User: The target is a bacterial GIY-YIG domain-containing protein: MTRAWVYMLTNRPDGVLYTGMCNADLRRRIWEHREGGGSSFTHKYNCKRLVWFSGFVDVTAAAEQERRMKRWKRVWKVELIEQANPDWRDLYPDISG

The starting antibody Fv, numbered sequentially along each chain, is: VH: QVQLVQSGAEVKKPGASVKVSCKASGYTSIFDSSNWMRQAPGQGLEWMGWIFIGDGQTKYADKFQGRVTFTLDTSISTAYMELSRLRSDDTAVYYCARNQFPSHFLQYWGQGTLVTVSS VL: DVVMTQSPLSLPVTLGQPASISCRSSQSLVSSRGTNRLHWYLQKPGQSPQLLIYKASNRASGVPDRFSGSGSGTDFTLKISRVEAEDVGVYYCMQMLKAPYTFGQGTKLEIK

Modelled complex:
């Protein structure tokens, strides 16, 4: 059973990137960002588009992963997104329904 | 350097299932994806889908949706492809292929597994 | 689905002469970032495919510089400046922009 999520939000293709983590309710957390209540960063830069996510059973593993990814060079984050989502599509509908 | 070694050739009857393994060795990453392709005799290559190593998310080509399942056994660094309700036109060499993150293109390929479906 | 069309399908070449293979897609292969999601592979007789060119124009590690790729959008070309005997096999272009990812039909290069 997935207990945590690591995800990336953007404002546009090849735009500003936000790396985040949440516990089990990814859909709720992304909704919060989209409504402007997720964080000051995502509100300021209008980062509402979900472009990557991965689920974890172990919350500690998710936290470690988020910490590593926040330190990644931008090019690595971009390559990870484009591996499965080369058009930077908003993935929110995929987790909503 | 990454090496992919696949399980051996299989002969199956129509209606059966086959499960092909793909064991990875060398430097690998949980950010890699294992992709599966097939190649019918004398024909070109056809992509079947991928599985993300980190969390097991899958994407299947629509043609195989409902008949194919990708799985992982991370304890032995092995990906599996299972194709069910086999038909004679599923006769092909099946390949696994893998990127090496941060690169996303398929740099490493297994040796191929011939699956023959005949009555 | 994105249809990939290669030309020619059969390519007999004299050793030492240049060769050129065309690949056309039914849709643009330019990602939202402006990169071409088009890759070239060589399948030598009896072998698995091996990567030659990624993202239209970048040579993979260990690929001789006589191989080059060019093009953008829907039209792509693989060139071999001087064909050697080891270049025999079937060449495939592959798009990885839109699932299902698709290959061209293949171009069989032979020495005449």
């Amino acid at each position: 059973m997935t207990r945590a999520w690591v995800y990336m939000l953007t404002n546009r293709p090849d735009g500003v990137l936000y790396t985040g983590m949440c516990n089990a309710d990814l859909r709720r957390r992304i909704w919060e960002h989209r409504e402007g209540g997720g964080s000051s960063f995502t509100h300021k830069y209008n980062c509402k588009r979900l472009v990557w996510f991965s689920g974890f059973v172990d919350v500690t593993a998710a936290a470690e992963q988020e910490r590593r990814m926040k330190r990644w060079k931008r090019v690595w984050k971009v390559e990870l997104i484009e591996q499965a989502n080369p058009d930077w599509r908003d993935l929110y509908p995929d987790i909503s329904g | 350097q990454v090496q992919l070694v696949q399980s051996g050739a299989e002969v199956k009857k129509p209606g059966a299932s086959v499960k092909v393994s793909c064991k990875a060795s060398g430097y690998t990453s949980i950010f890699d994806s294992s992709n599966w392709m097939r190649q019918a005799p004398g024909q070109g290559l056809e992509w079947m889908g991928w599985i993300f190593i980190g969390d097991g998310q899958t994407k299947y080509a629509d043609k195989f949706q409902g008949r194919v399942t990708f799985t992982l056994d991370t304890s032995i660094s092995t990906a599996y492809m299972e194709l069910s309700r086999l038909r004679s036109d599923d006769t092909a060499v099946y390949y696994c292929a893998r990127n090496q993150f941060p690169s996303h293109f398929l740099q490493y390929w297994g040796q191929g597994t011939l699956v023959t479906v005949s009555s | 689905d994105v249809v990939m069309t290669q030309s020619p399908l059969s390519l007999p070449v004299t050793l030492g002469q240049p060769a050129s293979i065309s690949c056309r897609s039914s849709q643009s292969l330019v990602s939202s970032r402006g990169t071409n999601r088009l890759h070239w592979y060589l399948q030598k007789p009896g072998q698995s495919p091996q990567l030659l060119i990624y993202k239209a124009s970048n040579r993979a590690s260990g690929v001789p510089d006589r191989f080059s790729g060019s093009g953008s959008g829907t039209d792509f070309t693989l060139k071999i400046s001087r064909v050697e005997a080891e270049d025999v096999g079937v060449y495939y272009c592959m798009q990885m922009l839109k699932a299902p990812y698709t290959f061209g039909q293949g171009t069989k290069l032979e020495i005449k």

Expert: All structures and outcomes here are computed predictions about the interface, not measurements.

User: What does heavy Q57W do in CDR-H2?

Expert: It is predicted to bind far worse. Heavy Gln57 hydrogen bonds to the backbone of target Phe53, whereas the tryptophan variant cannot be placed reliably on the target. The large ring may not fit beside this strand, but there are no new contacts to check that against.

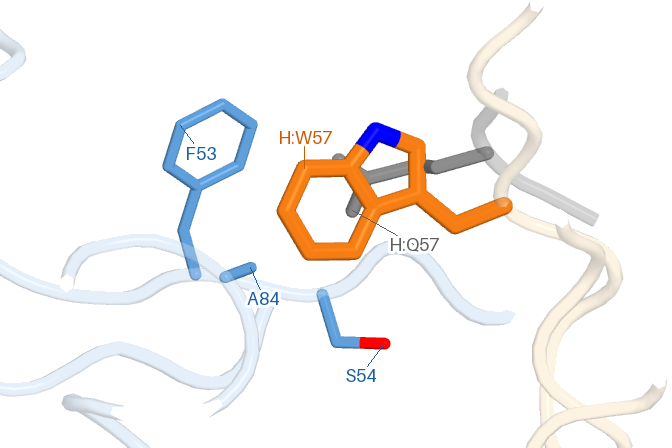
Heavy Q57W is shown with the old side chain in gray, the new one in orange, and target Phe53, Ser54 and Ala84 in blue. In every panel, a dashed line is a polar contact in that particular model; the discussion ignores those that don't recur across predictions.

User: What about light R33S, in CDR-L1?

Expert: This replacement is computed to be favorable and enters the parent sequence, the best design so far. Light Arg33 lies against target Val78 and forms salt bridges with target Asp14 and Glu82. Serine instead hydrogen bonds to Glu82 through both its backbone and its hydroxyl.

Nearby, light Ser31 gains a hydrogen bond to target Glu82, light Ser32 bonds to the backbone of target Pro86, and light Arg37 pairs with target Glu79. The smaller residue may let the loop settle more closely, outweighing hydrogen bonds lost from heavy Gln57, heavy His104 and light Arg37.

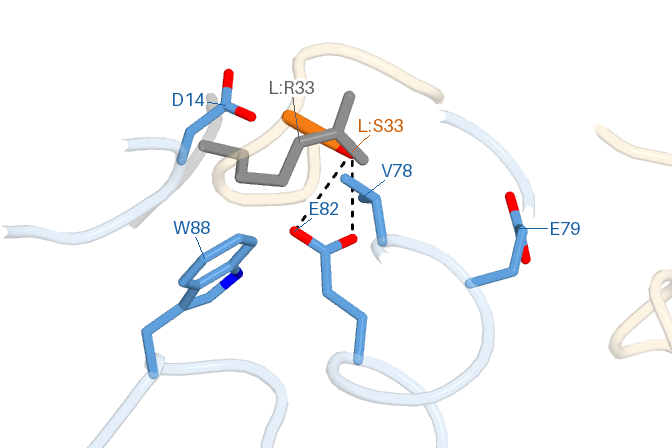
Light R33S is shown with target Asp14, Val78, Glu79, Glu82 and Trp88.

User: How does heavy F52W fare in CDR-H2?

Expert: The variant is predicted to bind worse, so the parent sequence stands. Heavy Phe52 rests against target Leu80, while the larger ring meets target Trp52 instead. Leaving that nonpolar helix residue may cost more than the aromatic contact returns.

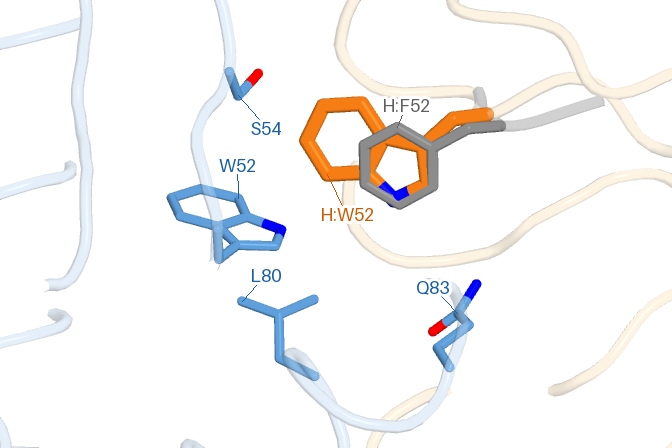
Heavy F52W appears beside target Trp52, Ser54, Leu80 and Gln83.

User: And heavy G54E/light L97I?

Expert: The pair is computed to be strongly unfavorable and is dropped. Heavy Gly54 in CDR-H2 only grazes target Gly55, as light Leu97 in CDR-L3 does target Pro86. The variant has no dependable modelled arrangement, so contacts cannot explain the result or single out either replacement.

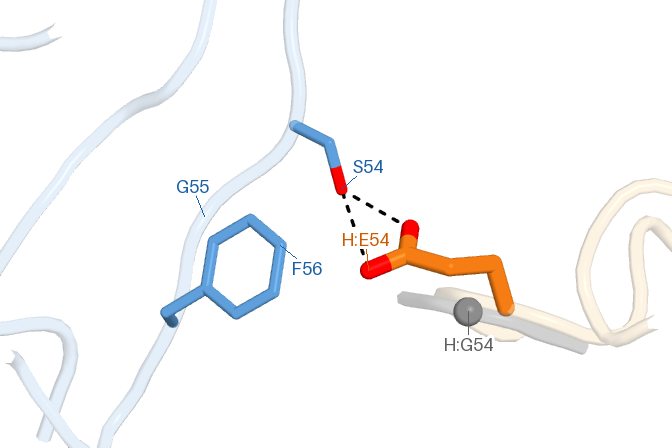
Heavy G54E is drawn near target Ser54, Gly55 and Phe56.

User: What happens with heavy P102Y, in CDR-H3?

Expert: It is predicted to bind much worse, and proline stays. Heavy Pro102 sits against target Trp76, but with tyrosine the position of the antibody becomes uncertain. Proline may supply a compact shape and a backbone restraint that tyrosine lacks.

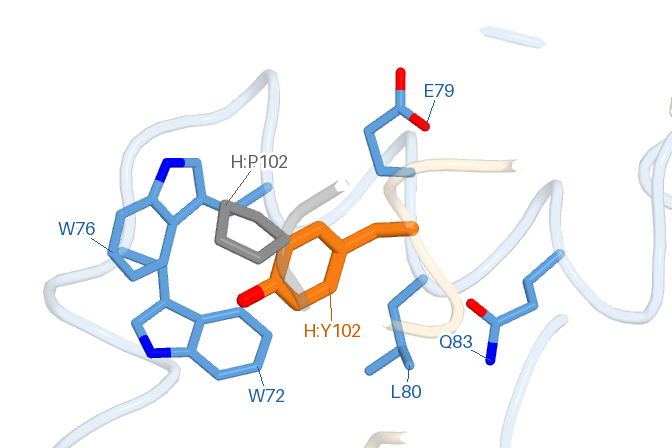
Heavy P102Y is overlaid on the earlier design's pose, with target Trp72, Trp76, Glu79, Leu80 and Gln83.

User: What does light S32Y do in CDR-L1?

Expert: This variant is predicted to bind better and becomes the parent sequence. Light Ser32 hydrogen bonds to the backbone of target Pro86, and tyrosine trades that for packing against target Pro13, Asp87 and Trp88. Proline and tryptophan offer good surfaces for an aromatic ring, which probably explains the gain.

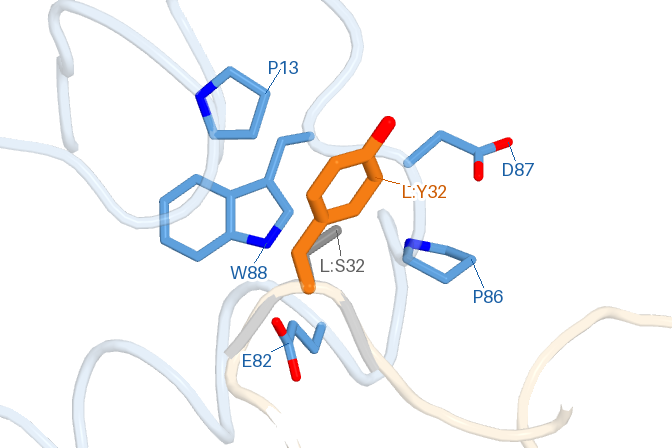
Light S32Y is shown among target Pro13, Glu82, Pro86, Asp87 and Trp88.

User: How about light Y32K/R37Y, in the same loop?

Expert: Predicted binding is about the same, and the parent sequence is kept. Light Lys32 still lies along target Pro13 and Trp88. Light Tyr37 replaces the arginine's salt bridges to target Glu79 and Glu82 with packing and a hydrogen bond at Glu82. Light Ser33 also reaches target Asp14, while heavy Phe52 leaves target Leu80. The replacements could each be tolerated or could offset one another.

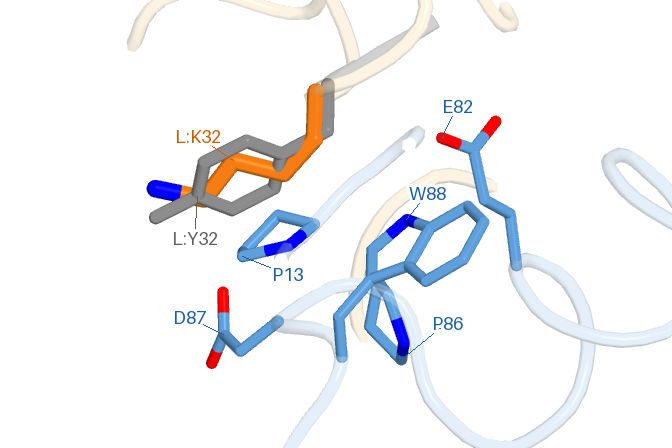
Light Y32K is drawn with target Pro13, Glu82, Pro86, Asp87 and Trp88.

User: What comes of light S33N?

Expert: It is computed to be unfavorable, so serine remains. Asparagine keeps the bond from its own backbone to target Glu82 and touches target Val78, but loses the side-chain hydrogen bond to Glu82. That bond seems to matter more than the added packing.

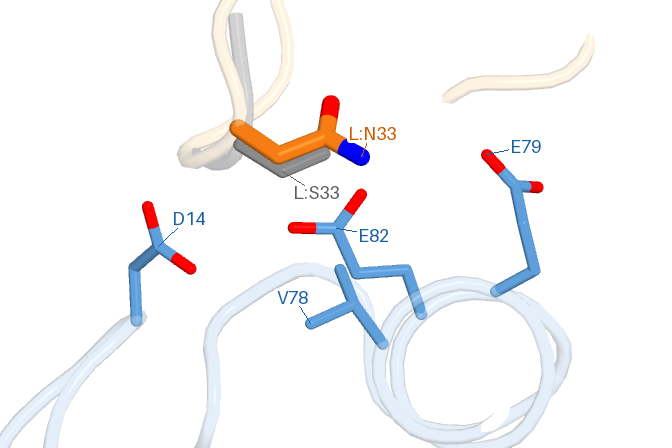
Light S33N appears with target Asp14, Val78, Glu79 and Glu82.

User: And heavy H104N, in CDR-H3?

Expert: The replacement is computed to be roughly neutral and is not carried forward. Like histidine, asparagine lies against target Gln83, and it adds hydrogen bonds to the side chain and backbone of target Glu79. Heavy Asn99 and the heavy Phe31 backbone gain bonds to target Gln83, and heavy Phe101 meets target Glu79. The contacts do not explain why no benefit follows.

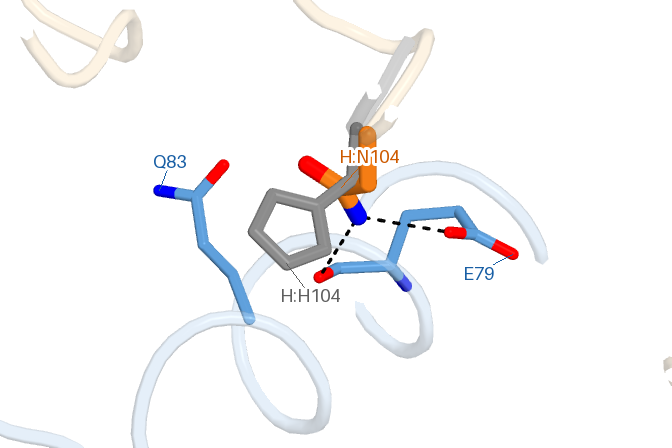
Heavy H104N is shown beside target Glu79 and Gln83.

User: What does heavy F31Y do in CDR-H1?

Expert: It is predicted to bind about as well as the parent sequence, which stays. Heavy Phe31 contacts target Trp52, Gln65, Met69, Trp72 and Leu80. Tyrosine keeps only Gln65 and Trp72 but hydrogen bonds to Gln65, plausibly balancing the lost nonpolar contact.

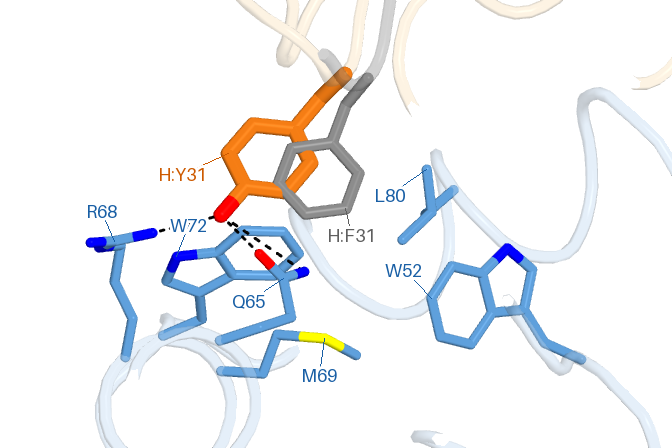
Heavy F31Y is drawn among target Trp52, Gln65, Arg68, Met69, Trp72 and Leu80.

User: How does the trial of light S33V turn out?

Expert: Valine is computed to be highly unfavorable and is set aside. It touches target Asp14 and Val78 but loses serine's hydrogen bonding to target Glu82, and the salt bridge from light Lys55 to target Glu79 disappears. New contacts from heavy Asp55 and Gln57 to the target strand at Phe53 to Gly55 apparently cannot compensate.

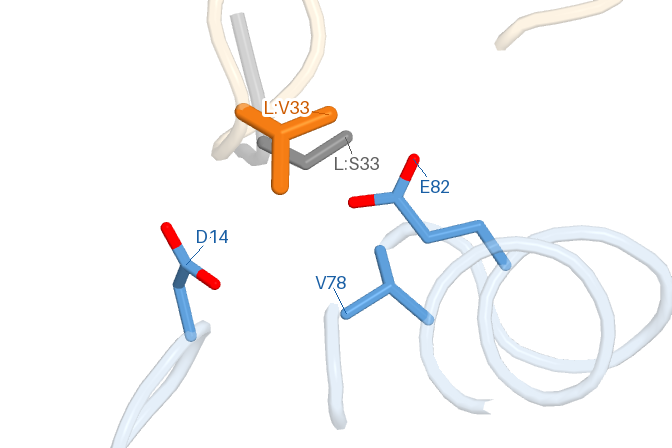
Light S33V appears next to target Asp14, Val78 and Glu82.

User: What about heavy D55P, in CDR-H2?

Expert: Computed binding is essentially unchanged, and so is the parent sequence. Heavy Asp55 hydrogen bonds to target Ser54, which proline merely brushes. Heavy Phe52 shifts from target Leu80 to Gln83 and Ala84, and heavy Phe31 loses target Met69. The bond to Ser54 therefore looks dispensable.

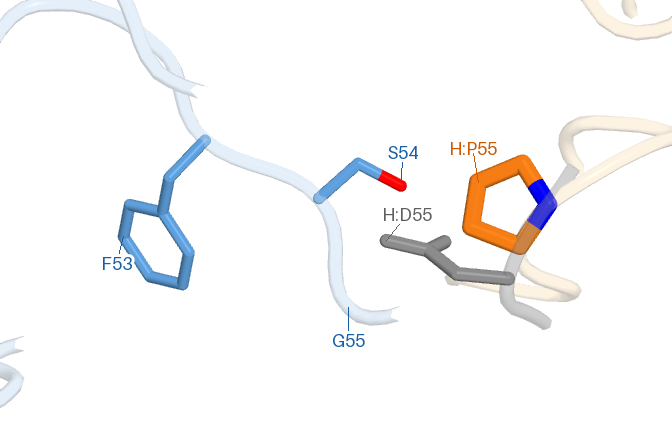
Heavy D55P is shown with target Phe53, Ser54 and Gly55.

User: What happens with heavy P102M/light R37H?

Expert: This variant is predicted to bind far worse and is not kept. Heavy Met102 retains proline's contact with target Trp76 and adds target Trp72, but heavy Phe101 loses target Leu80. Light His37, shorter than arginine and mostly uncharged, gives up the salt bridges to target Glu79 and Glu82 and scarcely reaches the latter. Either replacement, or both, could be responsible.

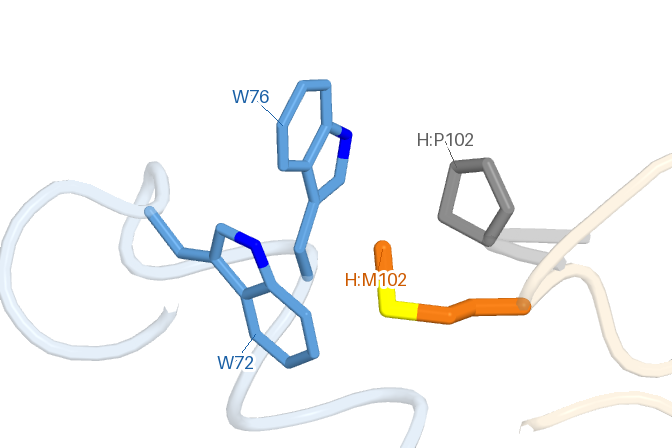
Heavy P102M is drawn beside target Trp72 and Trp76.

User: And heavy F31I/D55E?

Expert: Together they are computed to be very unfavorable, so neither is retained. Of the phenylalanine's partners, heavy Ile31 keeps only target Trp72 and Leu80, and its side chain cannot hydrogen bond in return. Heavy Glu55 touches target Ser54 without aspartate's hydrogen bond, and heavy Phe52 moves from target Leu80 to Gln83 and Ala84. The trial does not separate these effects.

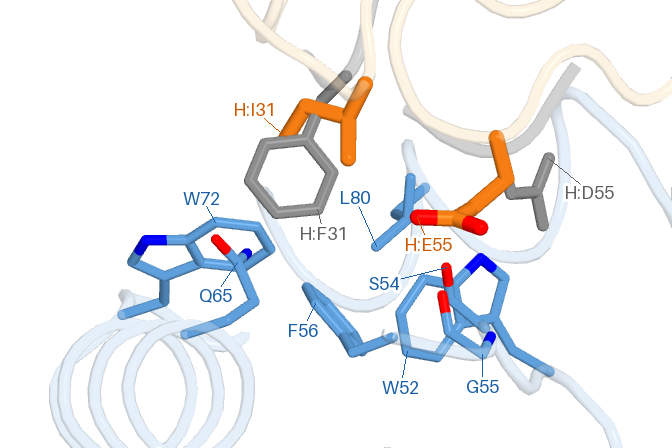
Heavy F31I/D55E is shown with target Trp52, Ser54, Gly55, Phe56, Gln65, Trp72 and Leu80.

User: What does heavy N99R do in CDR-H3?

Expert: It is predicted to bind worse, and asparagine stays. Heavy Asn99 makes only marginal contact with target Gln83, whereas arginine both lies against it and hydrogen bonds to it. The contacts alone do not account for the decline.

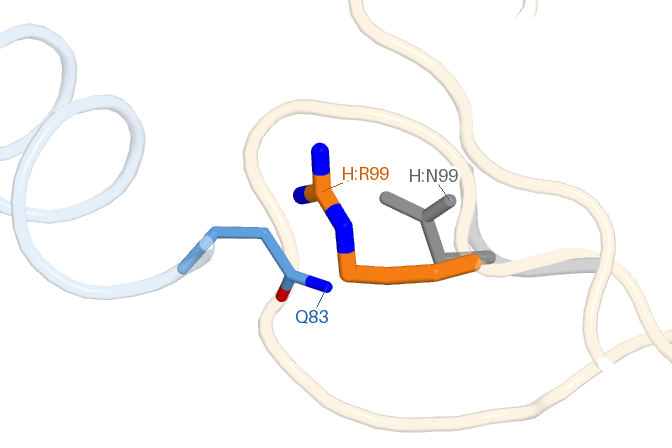
Heavy N99R appears beside target Gln83.

User: How about heavy P102G?

Expert: Glycine is computed to be strongly unfavorable and is left out. Proline's packing against target Trp76 dwindles to glancing contact with Trp76 and Glu79, and heavy Phe101 loses target Leu80. Heavy Ile30 does gain contact with target Gln65, as does heavy His104 with target Glu79. Since smaller and larger residues both fare poorly, proline's particular shape and rigidity probably matter.

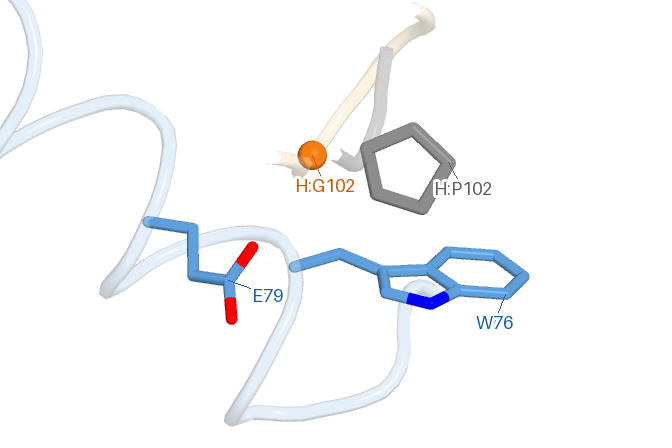
Heavy P102G is drawn with target Trp76 and Glu79.

User: What comes of the neighboring heavy F101M?

Expert: The variant is predicted to bind worse, leaving the parent sequence in place. Heavy Phe101 spans target Trp72, Trp76 and Leu80, while methionine misses Trp76. A broad ring seems to cover this patch better than a flexible chain, even though heavy His104 gains a hydrogen bond to target Gln83.

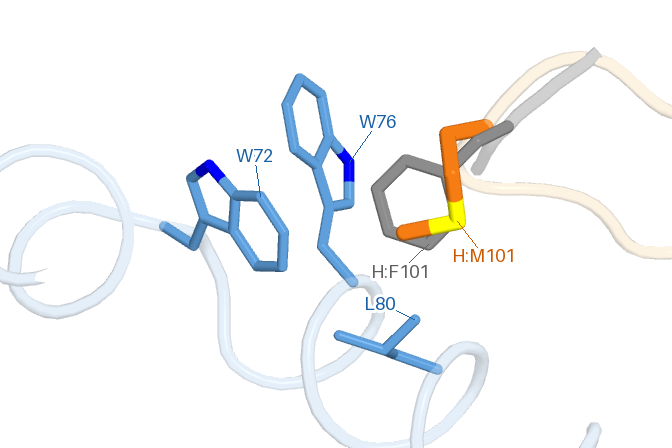
Heavy F101M is shown against target Trp72, Trp76 and Leu80.

User: And heavy F31N/light K98R?

Expert: The pair is computed to be favorable and joins the parent sequence. Heavy Asn31 gives up most of phenylalanine's packing, keeps target Trp72 and hydrogen bonds to target Gln65. In CDR-L3, light Arg98 preserves lysine's salt bridge with target Asp87. Heavy Phe52 gains packing against target Trp52, and heavy Asp55 against target Ser54. Neither replacement is tested alone, so the credit cannot be divided.

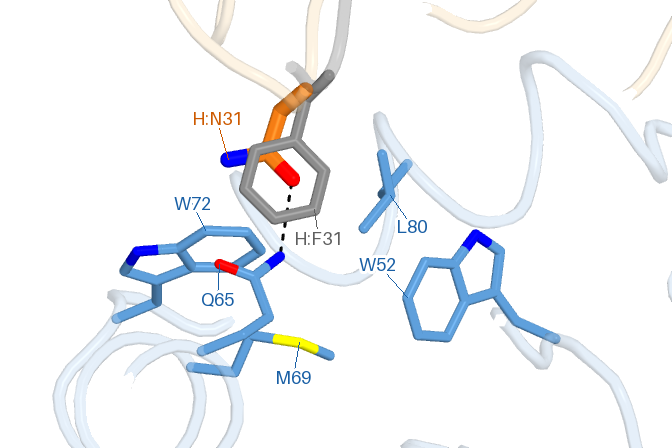
Heavy F31N appears among target Trp52, Gln65, Met69, Trp72 and Leu80.

User: Which design is best overall?

Expert: The one carrying heavy F31N and light S32Y/R33S/K98R, which is predicted to bind far better than the start and has a confidently modelled interface: VH: QVQLVQSGAEVKKPGASVKVSCKASGYTSINDSSNWMRQAPGQGLEWMGWIFIGDGQTKYADKFQGRVTFTLDTSISTAYMELSRLRSDDTAVYYCARNQFPSHFLQYWGQGTLVTVSS VL: DVVMTQSPLSLPVTLGQPASISCRSSQSLVSYSGTNRLHWYLQKPGQSPQLLIYKASNRASGVPDRFSGSGSGTDFTLKISRVEAEDVGVYYCMQMLRAPYTFGQGTKLEIK

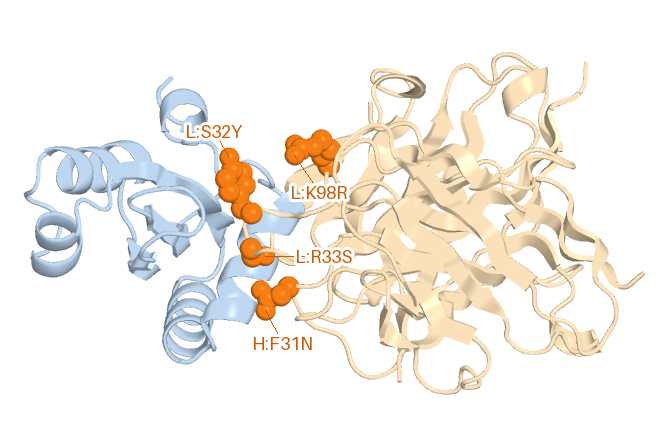
The whole final complex is shown with the target in pale blue, the binder in pale orange, and side chains that differ from the start as orange spheres.

User: What does this target want from a binder?

Expert: The predictions favor rings against the nonpolar patch of target Trp72, Trp76 and Leu80, with phenylalanine at heavy 101 and proline at heavy 102. Alongside them, phenylalanine at heavy 52 reaches both target Leu80 and Trp52.

At the acidic target Glu79 and Glu82, they favor a small hydrogen bond donor, serine, at light 33, accompanied by light Ser31 and the positive charges of light Arg37 and Lys55. Tyrosine at light 32 suits the target loops around Pro13 and Trp88. Asparagine at heavy 31, facing target Gln65, and arginine at light 98, facing target Asp87, are favored as a pair.

The predictions argue against replacing heavy Pro102, and against methionine at heavy 101, tryptophan at heavy 52 or 57, arginine at heavy 99, and side chains at light 33 that lack serine's hydrogen bond to target Glu82. Heavy 55 and 104 allow some variation, and extra contacts alone do not ensure better predicted binding.